Designing a nanobody against a bacterial DUF3224 domain-containing protein

Target sequence: MAIRATFEIEITPTEAVLPATGRFDFAKVWTGDIRGVSRGVMLSAGDPASGTAGYVALEVFEGTIGERSGTVAFQQLGTMDHGNQGLRYLVVPGSGTGDLVGAIGVLNLKVDSDSGIHSVVLELSSDR

Starting nanobody sequence: QVQLVETGGGLVQPGGSLRLSCAASGFKNIVILTGWARQVPGKGLEWVSYITASGRPSYQDSVKGRFTISRDNAKSTVYLQMNSLKPEDTAVYYCATLEYNMSLPFVSISWGQGTQVTVSS

Co-folded model of the target and the binder:
């Protein structure tokens, strides 16, 4: 089932955990079919301005997705190779609580480079 | 290419004030925040203060109440007003900006060349 939402994000640069990497903590406010907040950490390497970089992120959402309320984690793997970008953005299986127990799915994220709008389509399902 | 030009550093006595400026140009992506990090002698680089694109300031605990960050959008310039300066504030201060690089949330950092602030009797 498709769930449509946007979010506003605040990013804080934070002291790196490992040499030659970056760490950015973030908070999101979700609007639309996903309603609530999430907080997370991004760990990165490489230089996106040069066209080659990568990152991983983990965040915990609290709120309502569709009609289901609770908490759930999302995970990201971002890749960029000679300007070619990819993203896997997934509900972490087994991470849901409350009405989100058993939630699984794929988040399809787009950031409009002109307007800055972060748009998400979540393909939500259950492990049963 | 993003260019960040800092001005306003110098030598000042303890208790004095300085105002740093960072004029920015060449952004092609969405700016997340602009701010200041400093390289204290014998220590690593640390974030001092930044202002988000929405205008929310943030400060390291050691400078709260003494430093004020502000932005003049018409001049594409971010300012750091530094009051009640202490010898411990002595450092090279770098302007920095974070922006989304592409249509996905990759974060790029651009740095200025740095400006020396020296607080000494």
């Amino acid at each position: 089932m498709a769930i449509r939402a946007t979010f506003e994000i605040e990013i804080t640069p934070t002291e790196a955990v490992l040499p030659a990497t970056g760490r950015f903590d973030f908070a999101k406010v979700w609007t639309g079919d996903i309603r609530g907040v999430s907080r997370g950490v991004m760990l990165s390497a490489g230089d996106p301005a040069s066209g080659t970089a990568g990152y991983v992120a983990l965040e915990v959402f609290e709120g309502t997705i569709g009609e289901r309320s609770g908490t759930v984690a999302f995970q990201q793997l971002g890749t960029m190779d000679h300007g070619n970008q990819g993203l896997r953005y997934l509900v972490v299986p087994g991470s849901g609580t409350g009405d989100l127990v058993g939630a699984i799915g794929v988040l399809n994220l787009k950031v409009d480079s002109d307007s800055g709008i972060h748009s998400v389509v979540l393909e939500l399902s259950s492990d049963r | 290419q993003v260019q960040l030009v800092e001005t306003g550093g110098g030598l000042v006595q303890p208790g004095g004030s300085l105002r740093l400026s960072c004029a920015a140009s060449g952004f092609k992506n969405i700016v997340i925040l602009t701010g200041w990090a400093r390289q204290v002698p014998g220590k690593g680089l640390e974030w001092v203060s930044y202002i988000t694109a929405s205008g929310r300031p943030s400060y390291q605990d050691s400078v709260k109440g003494r430093f004020t960050i502000s932005r003049d959008n018409a001049k594409s310039t971010v300012y750091l007003q530094m009051n009640s300066l202490k010898p411990e504030d002595t450092a090279v201060y770098y302007c920095a900006t974070l922006e989304y690089n592409m249509s996905l949330p990759f974060v790029s950092i651009s740095w200025g060349q740095g400006t020396q602030v020296t607080v000494s009797s």

The site lay mainly on the target's strands. The binder's CDR3 loop covered a largely nonpolar surface including Phe24, Pro48, Tyr55, Met80 and Leu87, while CDR1 and CDR2 met the stretch from Glu10 to Pro13. Residues are numbered sequentially along each chain, not by an antibody scheme. All structures and binding effects here were computed, and none was measured in a laboratory.

The first candidate changed the binder's serine 103 to arginine and isoleucine 109 to leucine, and was predicted to underperform the starting design. Arg103 rested against the target's Gln85, which serine had only grazed, but Leu109 lost isoleucine's contact with the target's Phe24. The binder's Tyr50 also lost its hold on target residues Thr12 and Pro13. The start remained the working design.

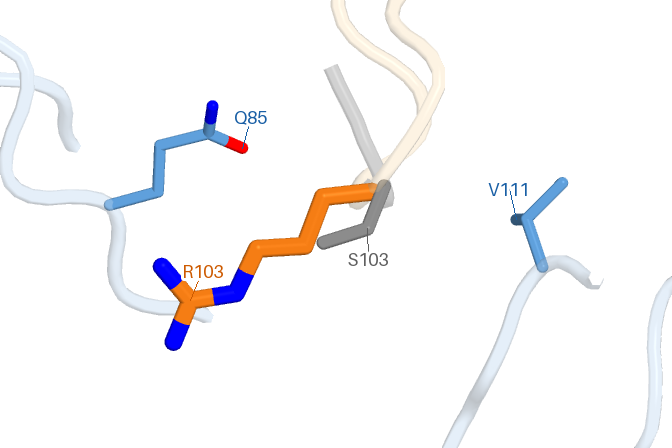
Serine 103 to arginine beside the target's Gln85 and Val111, with the old side chain gray, the new one orange and target residues blue. Throughout, dashed lines are the polar contacts of just the one model drawn; the text follows the consensus of the predictions, so the two can differ.

Next came serine 54 to glycine with phenylalanine 106 to tyrosine. On this prediction, the pair would make binding far weaker. Ser54 had only brushed the target's Glu10, whereas Phe106 had filled a pocket lined by the target's Pro48, Tyr55, Met80 and their neighbours. No reliable bound structure emerged to show which mutation was responsible.

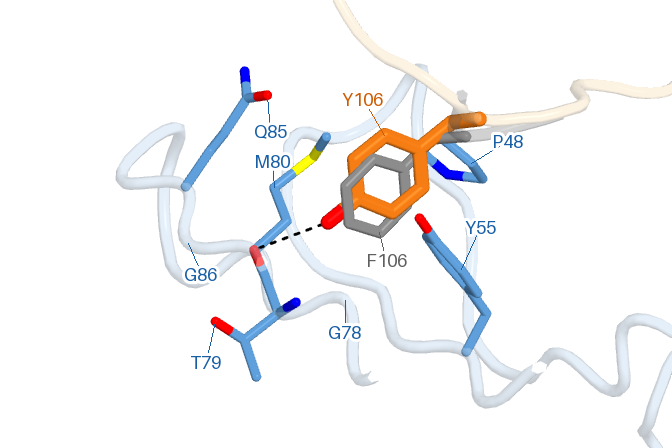
Phenylalanine 106 to tyrosine, with the target's Pro48, Tyr55 and Met80.

When introduced alone, serine 103 to glycine had essentially no effect on predicted binding and was not kept. Both residues only skimmed the target's Gln85 and Val111, although the binder's Met102 gained a backbone hydrogen bond to Gln85. The serine side chain apparently contributed little here.

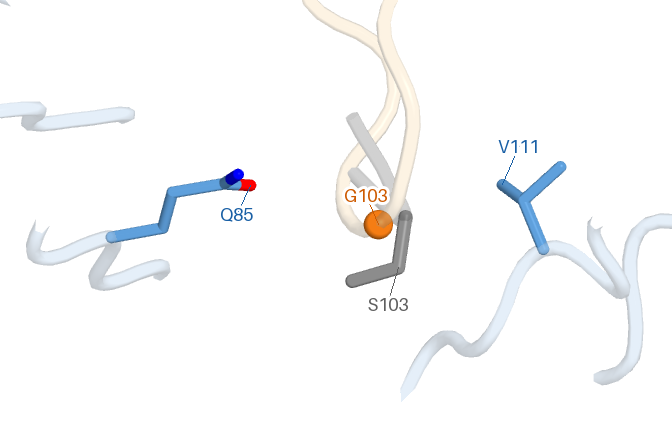
Serine 103 to glycine near the target's Gln85 and Val111.

Checked in silico, serine 103 to tyrosine with valine 107 to tryptophan looked like a large downgrade. Val107 had sat against the target's Phe24 and Met42. Both replacements were much bulkier and may have crowded the interface, but the complex could not be modelled with confidence.

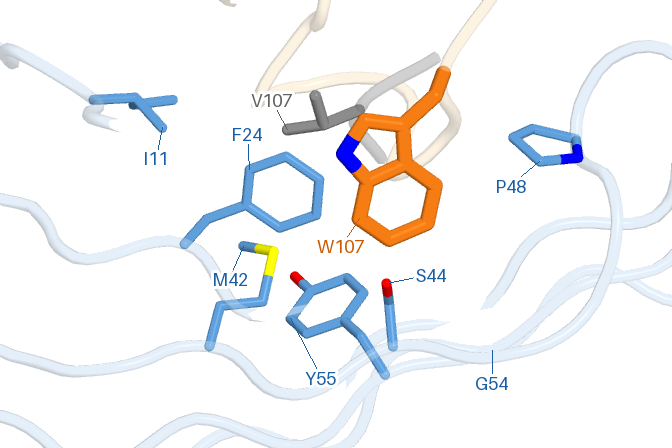
Valine 107 to tryptophan, with the target's Phe24, Met42 and Tyr55.

With leucine 104 changed to serine, the binder was predicted to perform like the working design, which stayed in place. Leucine had lain along the target's Gln85, Gly86 and Leu87, while serine hydrogen-bonded to Gln85. The polar contact plausibly made up for the lost packing.

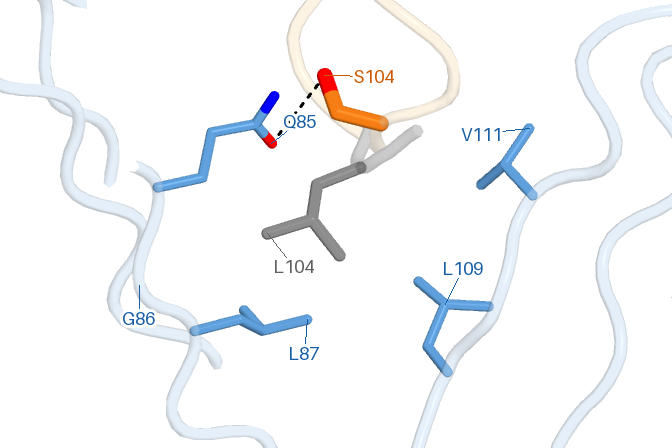
Leucine 104 to serine beside the target's Gln85, Gly86 and Leu87.

Tyrosine 50 to serine with leucine 104 to asparagine would, by the prediction, make binding much weaker. The candidate removed a ring that had touched the target's Pro13 and hydrogen-bonded to its Thr12, along with the leucine beside its Gln85. With no trustworthy bound structure, the cause remained open.

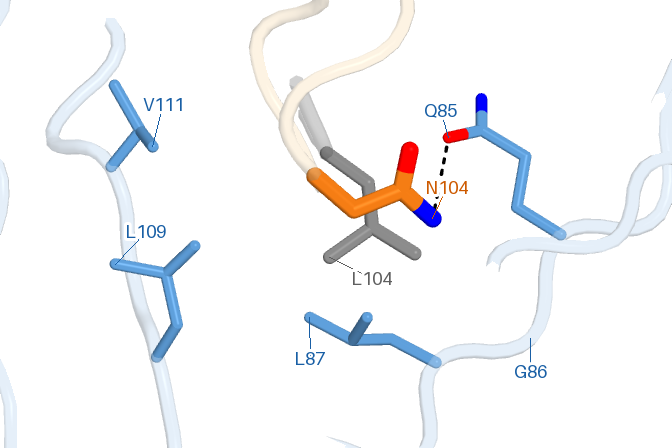
Leucine 104 to asparagine, with the target's Gln85, Gly86 and Leu87.

Introducing threonine 52 to phenylalanine improved predicted binding. Threonine had made no lasting target contact, whereas the ring reached the target's Glu10, whose side-chain carbons offer a packing surface despite the charged tip. That gain seemed to outweigh losing Tyr50's hydrogen bond to the target's Thr12 and Leu33's packing against its Pro13. This became the working design.

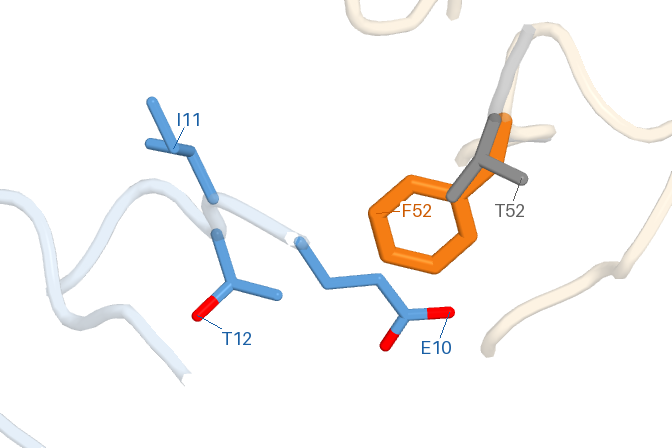
Threonine 52 to phenylalanine beside the target's Glu10, Ile11 and Thr12.

In silico, leucine 98 to methionine with leucine 104 to glutamine looked like a downgrade. Met98 added the target's Ile11 and Thr12 to leucine's contacts with Pro13 and Phe24, while Gln104 kept the target's Gln85 and Leu87 but lost Gly86. Touching more residues did not ensure a better design, perhaps because flexible side chains cost more to hold still.

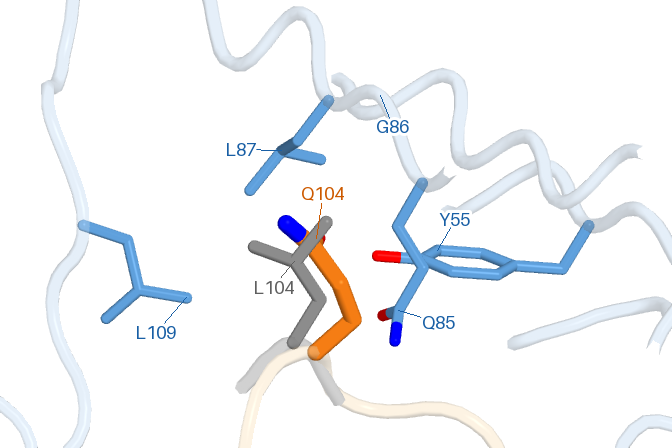
Leucine 104 to glutamine near the target's Gln85, Gly86 and Leu87.

A candidate carrying isoleucine 32 to leucine and serine 108 to arginine was predicted to match the working design. Leu32 preserved the contact with the target's Ile11, and Arg108 leaned on its Ala49, which serine had scarcely reached. Neighbouring contacts were both gained and lost, and neither mutation was carried forward.

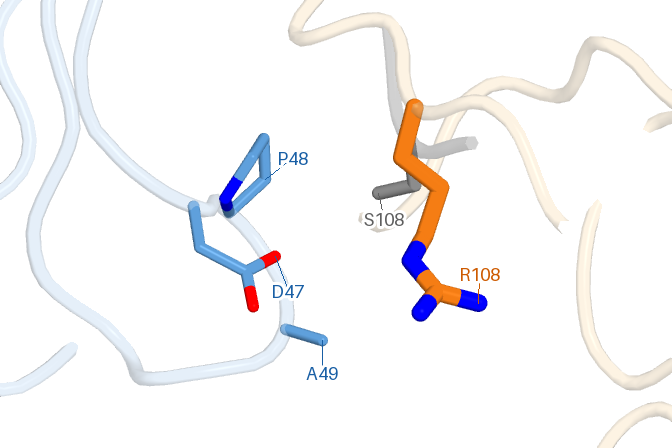
Serine 108 to arginine, with the target's Asp47, Pro48 and Ala49.

Proline 105 to serine with phenylalanine 106 to tyrosine was expected to make binding far weaker. Serine gave up proline's close packing against the target's Tyr55 and Leu109, and probably loosened the loop. Tyr106 stayed in the pocket and hydrogen-bonded to the backbone of the target's Thr79, but lost contact with Gly78.

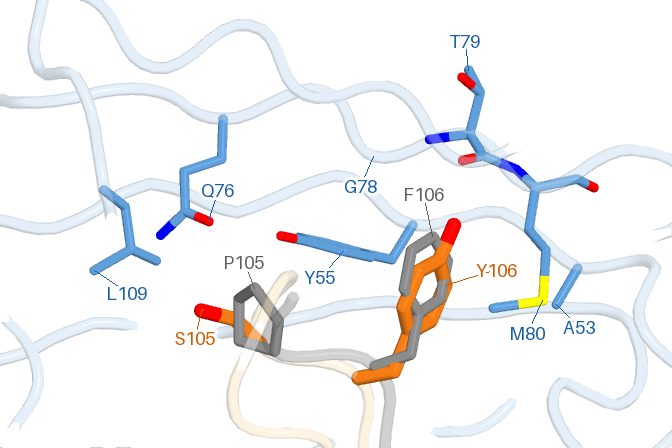
Proline 105 to serine and phenylalanine 106 to tyrosine, with the target's Tyr55, Thr79 and Leu109.

When introduced together, leucine 98 to valine and leucine 104 to phenylalanine severely impaired predicted binding. The shorter Val98 lost the target's Pro13 and hardly reached its Phe24. Phe104 kept leucine's partners and added the target's Gly78. A gap at position 98 or crowding at 104 could each have contributed.

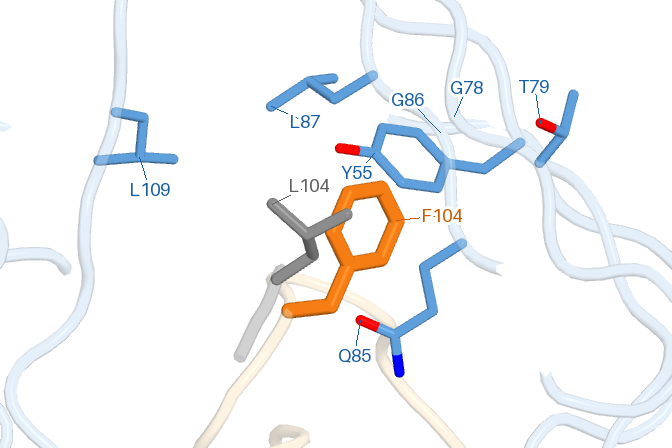
Leucine 104 to phenylalanine, with the target's Gly78, Gln85 and Leu87.

Checked computationally, asparagine 101 to proline looked like a downgrade. Asparagine had hydrogen-bonded to the target's Gln85. Proline has no polar side chain to do so and found no stable contact in exchange, which probably explained the loss.

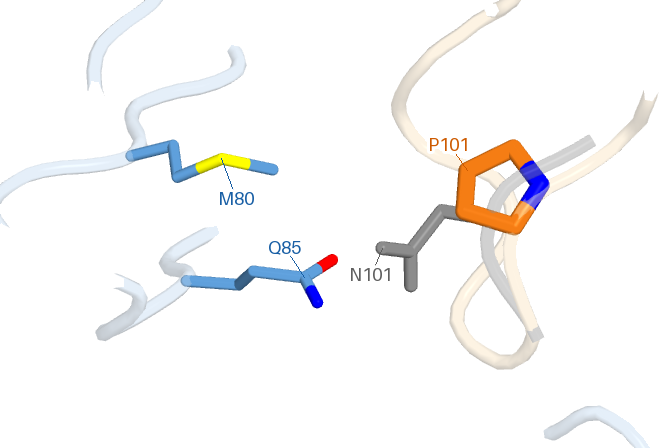
Asparagine 101 to proline near the target's Met80 and Gln85.

With leucine 33 to methionine and asparagine 101 to proline together, the binder was predicted to outperform the working design. Met33 settled against the target's Pro13, which leucine had only grazed. Pro101 again gave up the bond to the target's Gln85 but now met its Pro48 and Ala49, and the binder's Met102 reached its Met80. Only Met33 distinguished this candidate from the preceding one, suggesting that it helped the proline-bearing loop seat differently. Both mutations entered the working design.

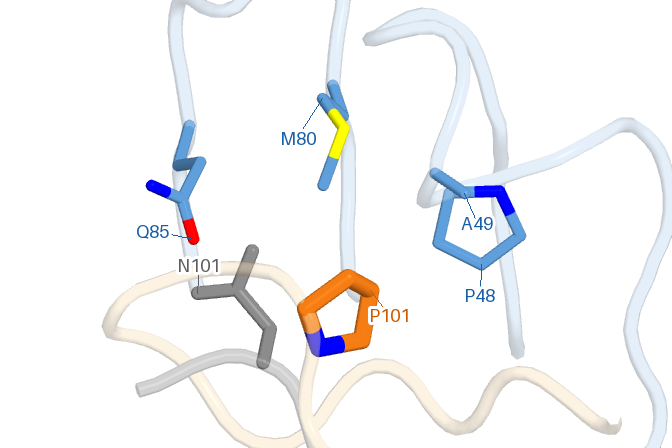
Asparagine 101 to proline, with the target's Pro48, Ala49, Met80 and Gln85.

On the next prediction, tyrosine 50 to leucine with isoleucine 109 to leucine would make binding stronger. Leu50 kept the target's Thr12 but released Pro13, and the binder's Leu109 pressed against that proline, which isoleucine had only brushed. The two nonpolar side chains may have shared this surface better, though their effects were not separated. Both were carried forward.

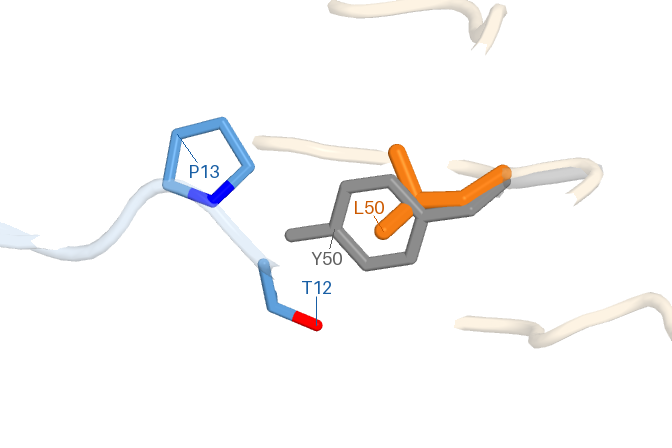
Tyrosine 50 to leucine beside the target's Thr12 and Pro13.

Introduced by itself, phenylalanine 106 to tyrosine greatly impaired predicted binding. Tyrosine retained most pocket contacts, lost the target's Ala53 and hydrogen-bonded to the backbone of its Thr79 and Gly86. Those bonds apparently could not repay the cost of fitting a hydroxyl into a snug pocket and stripping its water. This fitted both earlier candidates containing Tyr106.

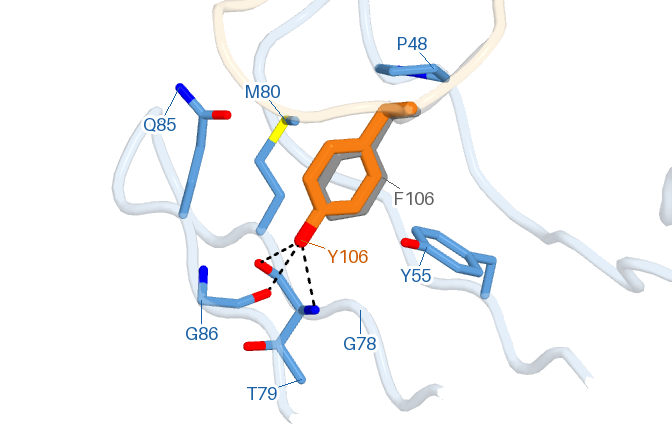
Phenylalanine 106 to tyrosine, with the target's Tyr55, Thr79, Met80 and Gly86.

Modelling made leucine 98 to isoleucine with leucine 104 to arginine look like a major downgrade. Ile98 kept the target's Ile11 and Phe24 and added Pro13. Arg104 still touched the target's Gln85 but lost the backbone hydrogen bond to it and the packing against Gly86 and Leu87. A long, charged side chain may have suited that patch poorly, although it was not tested alone.

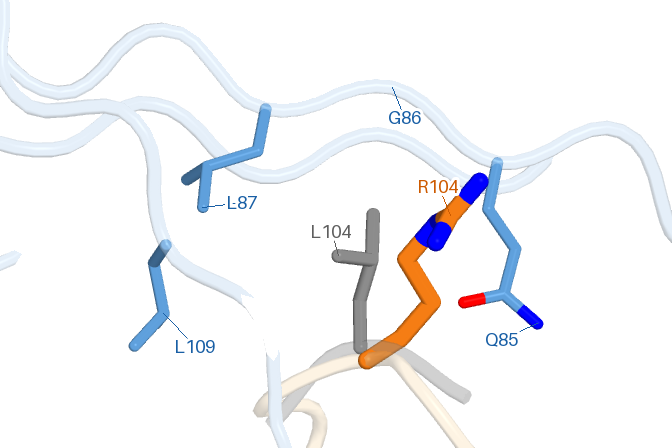
Leucine 104 to arginine near the target's Gln85, Gly86 and Leu87.

With leucine 50 to tyrosine and serine 108 to glycine, the binder was predicted to fall far below the working design. Tyr50 touched the target's Thr12 as leucine had, while Gly108 lost serine's light contact with the target's Asp47, Pro48 and Ala49. The binder's Pro101 also left Pro48 and Ala49, and its Arg56 no longer packed against the target's Glu10. Glycine's flexibility might have unsettled CDR3, but the tyrosine could also have contributed.

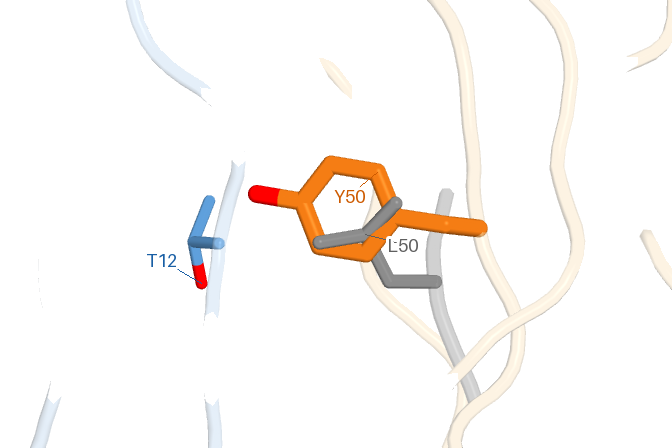
Leucine 50 to tyrosine beside the target's Thr12.

Proline 105 to phenylalanine with phenylalanine 106 to isoleucine would, as modelled, make binding far weaker. Phe105 kept the target's Leu109 and added its Tyr55, Gly86 and Leu87. Ile106 lost the target's Gly78, and the binder's Met102 parted from its Met80 and Gln85. The extra packing apparently could not replace a rigid proline followed by a flat ring.

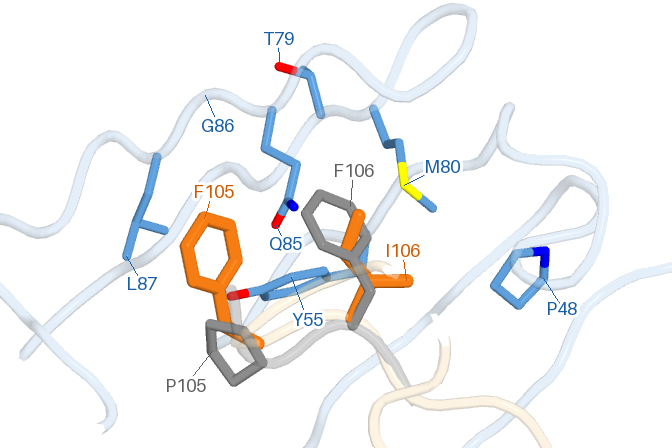
Proline 105 to phenylalanine and phenylalanine 106 to isoleucine, with the target's Tyr55, Met80 and Leu87.

The best design overall carried leucine 33 to methionine, tyrosine 50 to leucine, threonine 52 to phenylalanine, asparagine 101 to proline and isoleucine 109 to leucine. It was predicted to bind far better than the start, with a confidently modelled interface.

Final nanobody sequence: QVQLVETGGGLVQPGGSLRLSCAASGFKNIVIMTGWARQVPGKGLEWVSLIFASGRPSYQDSVKGRFTISRDNAKSTVYLQMNSLKPEDTAVYYCATLEYPMSLPFVSLSWGQGTQVTVSS

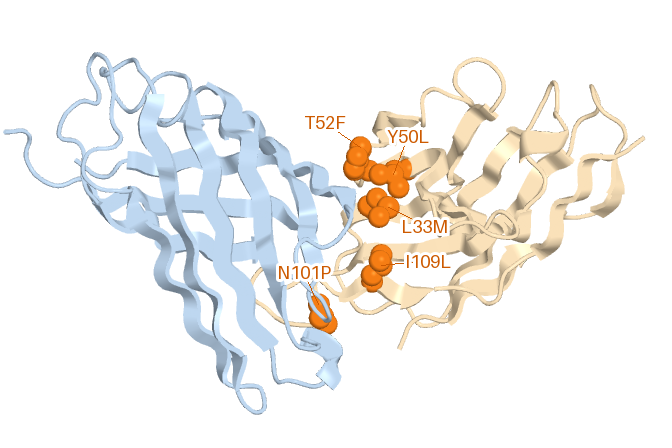
The whole final complex, with the target pale blue, the binder pale orange and side chains differing from the start as orange spheres.

The predictions favored a binder anchored by Phe106 in the pocket formed by the target's Pro48, Ala53, Tyr55, Gly78, Thr79 and Met80, with Pro105 beside it against the target's Leu109. They also favored keeping Leu98 and Val107 against the target's Phe24, though replacements there came only in pairs. Beside the target's Gln85, position 104 accepted leucine or serine.

Along the target's Glu10 to Pro13 stretch, the predictions favored nonpolar packing: Phe52 against Glu10, Leu50 against Thr12, and Met33 and the binder's Leu109 against Pro13. The binder's Arg56 salt bridge to Glu10 and its Tyr100 hydrogen bond to the target's His118 were retained but never tested by mutation. Pro101 was favored only in the company of Met33. The clearest thing to avoid was a hydroxyl on the ring at 106, and the predictions also disfavored combinations that removed Pro105, enlarged Val107 or replaced both Leu98 and Leu104.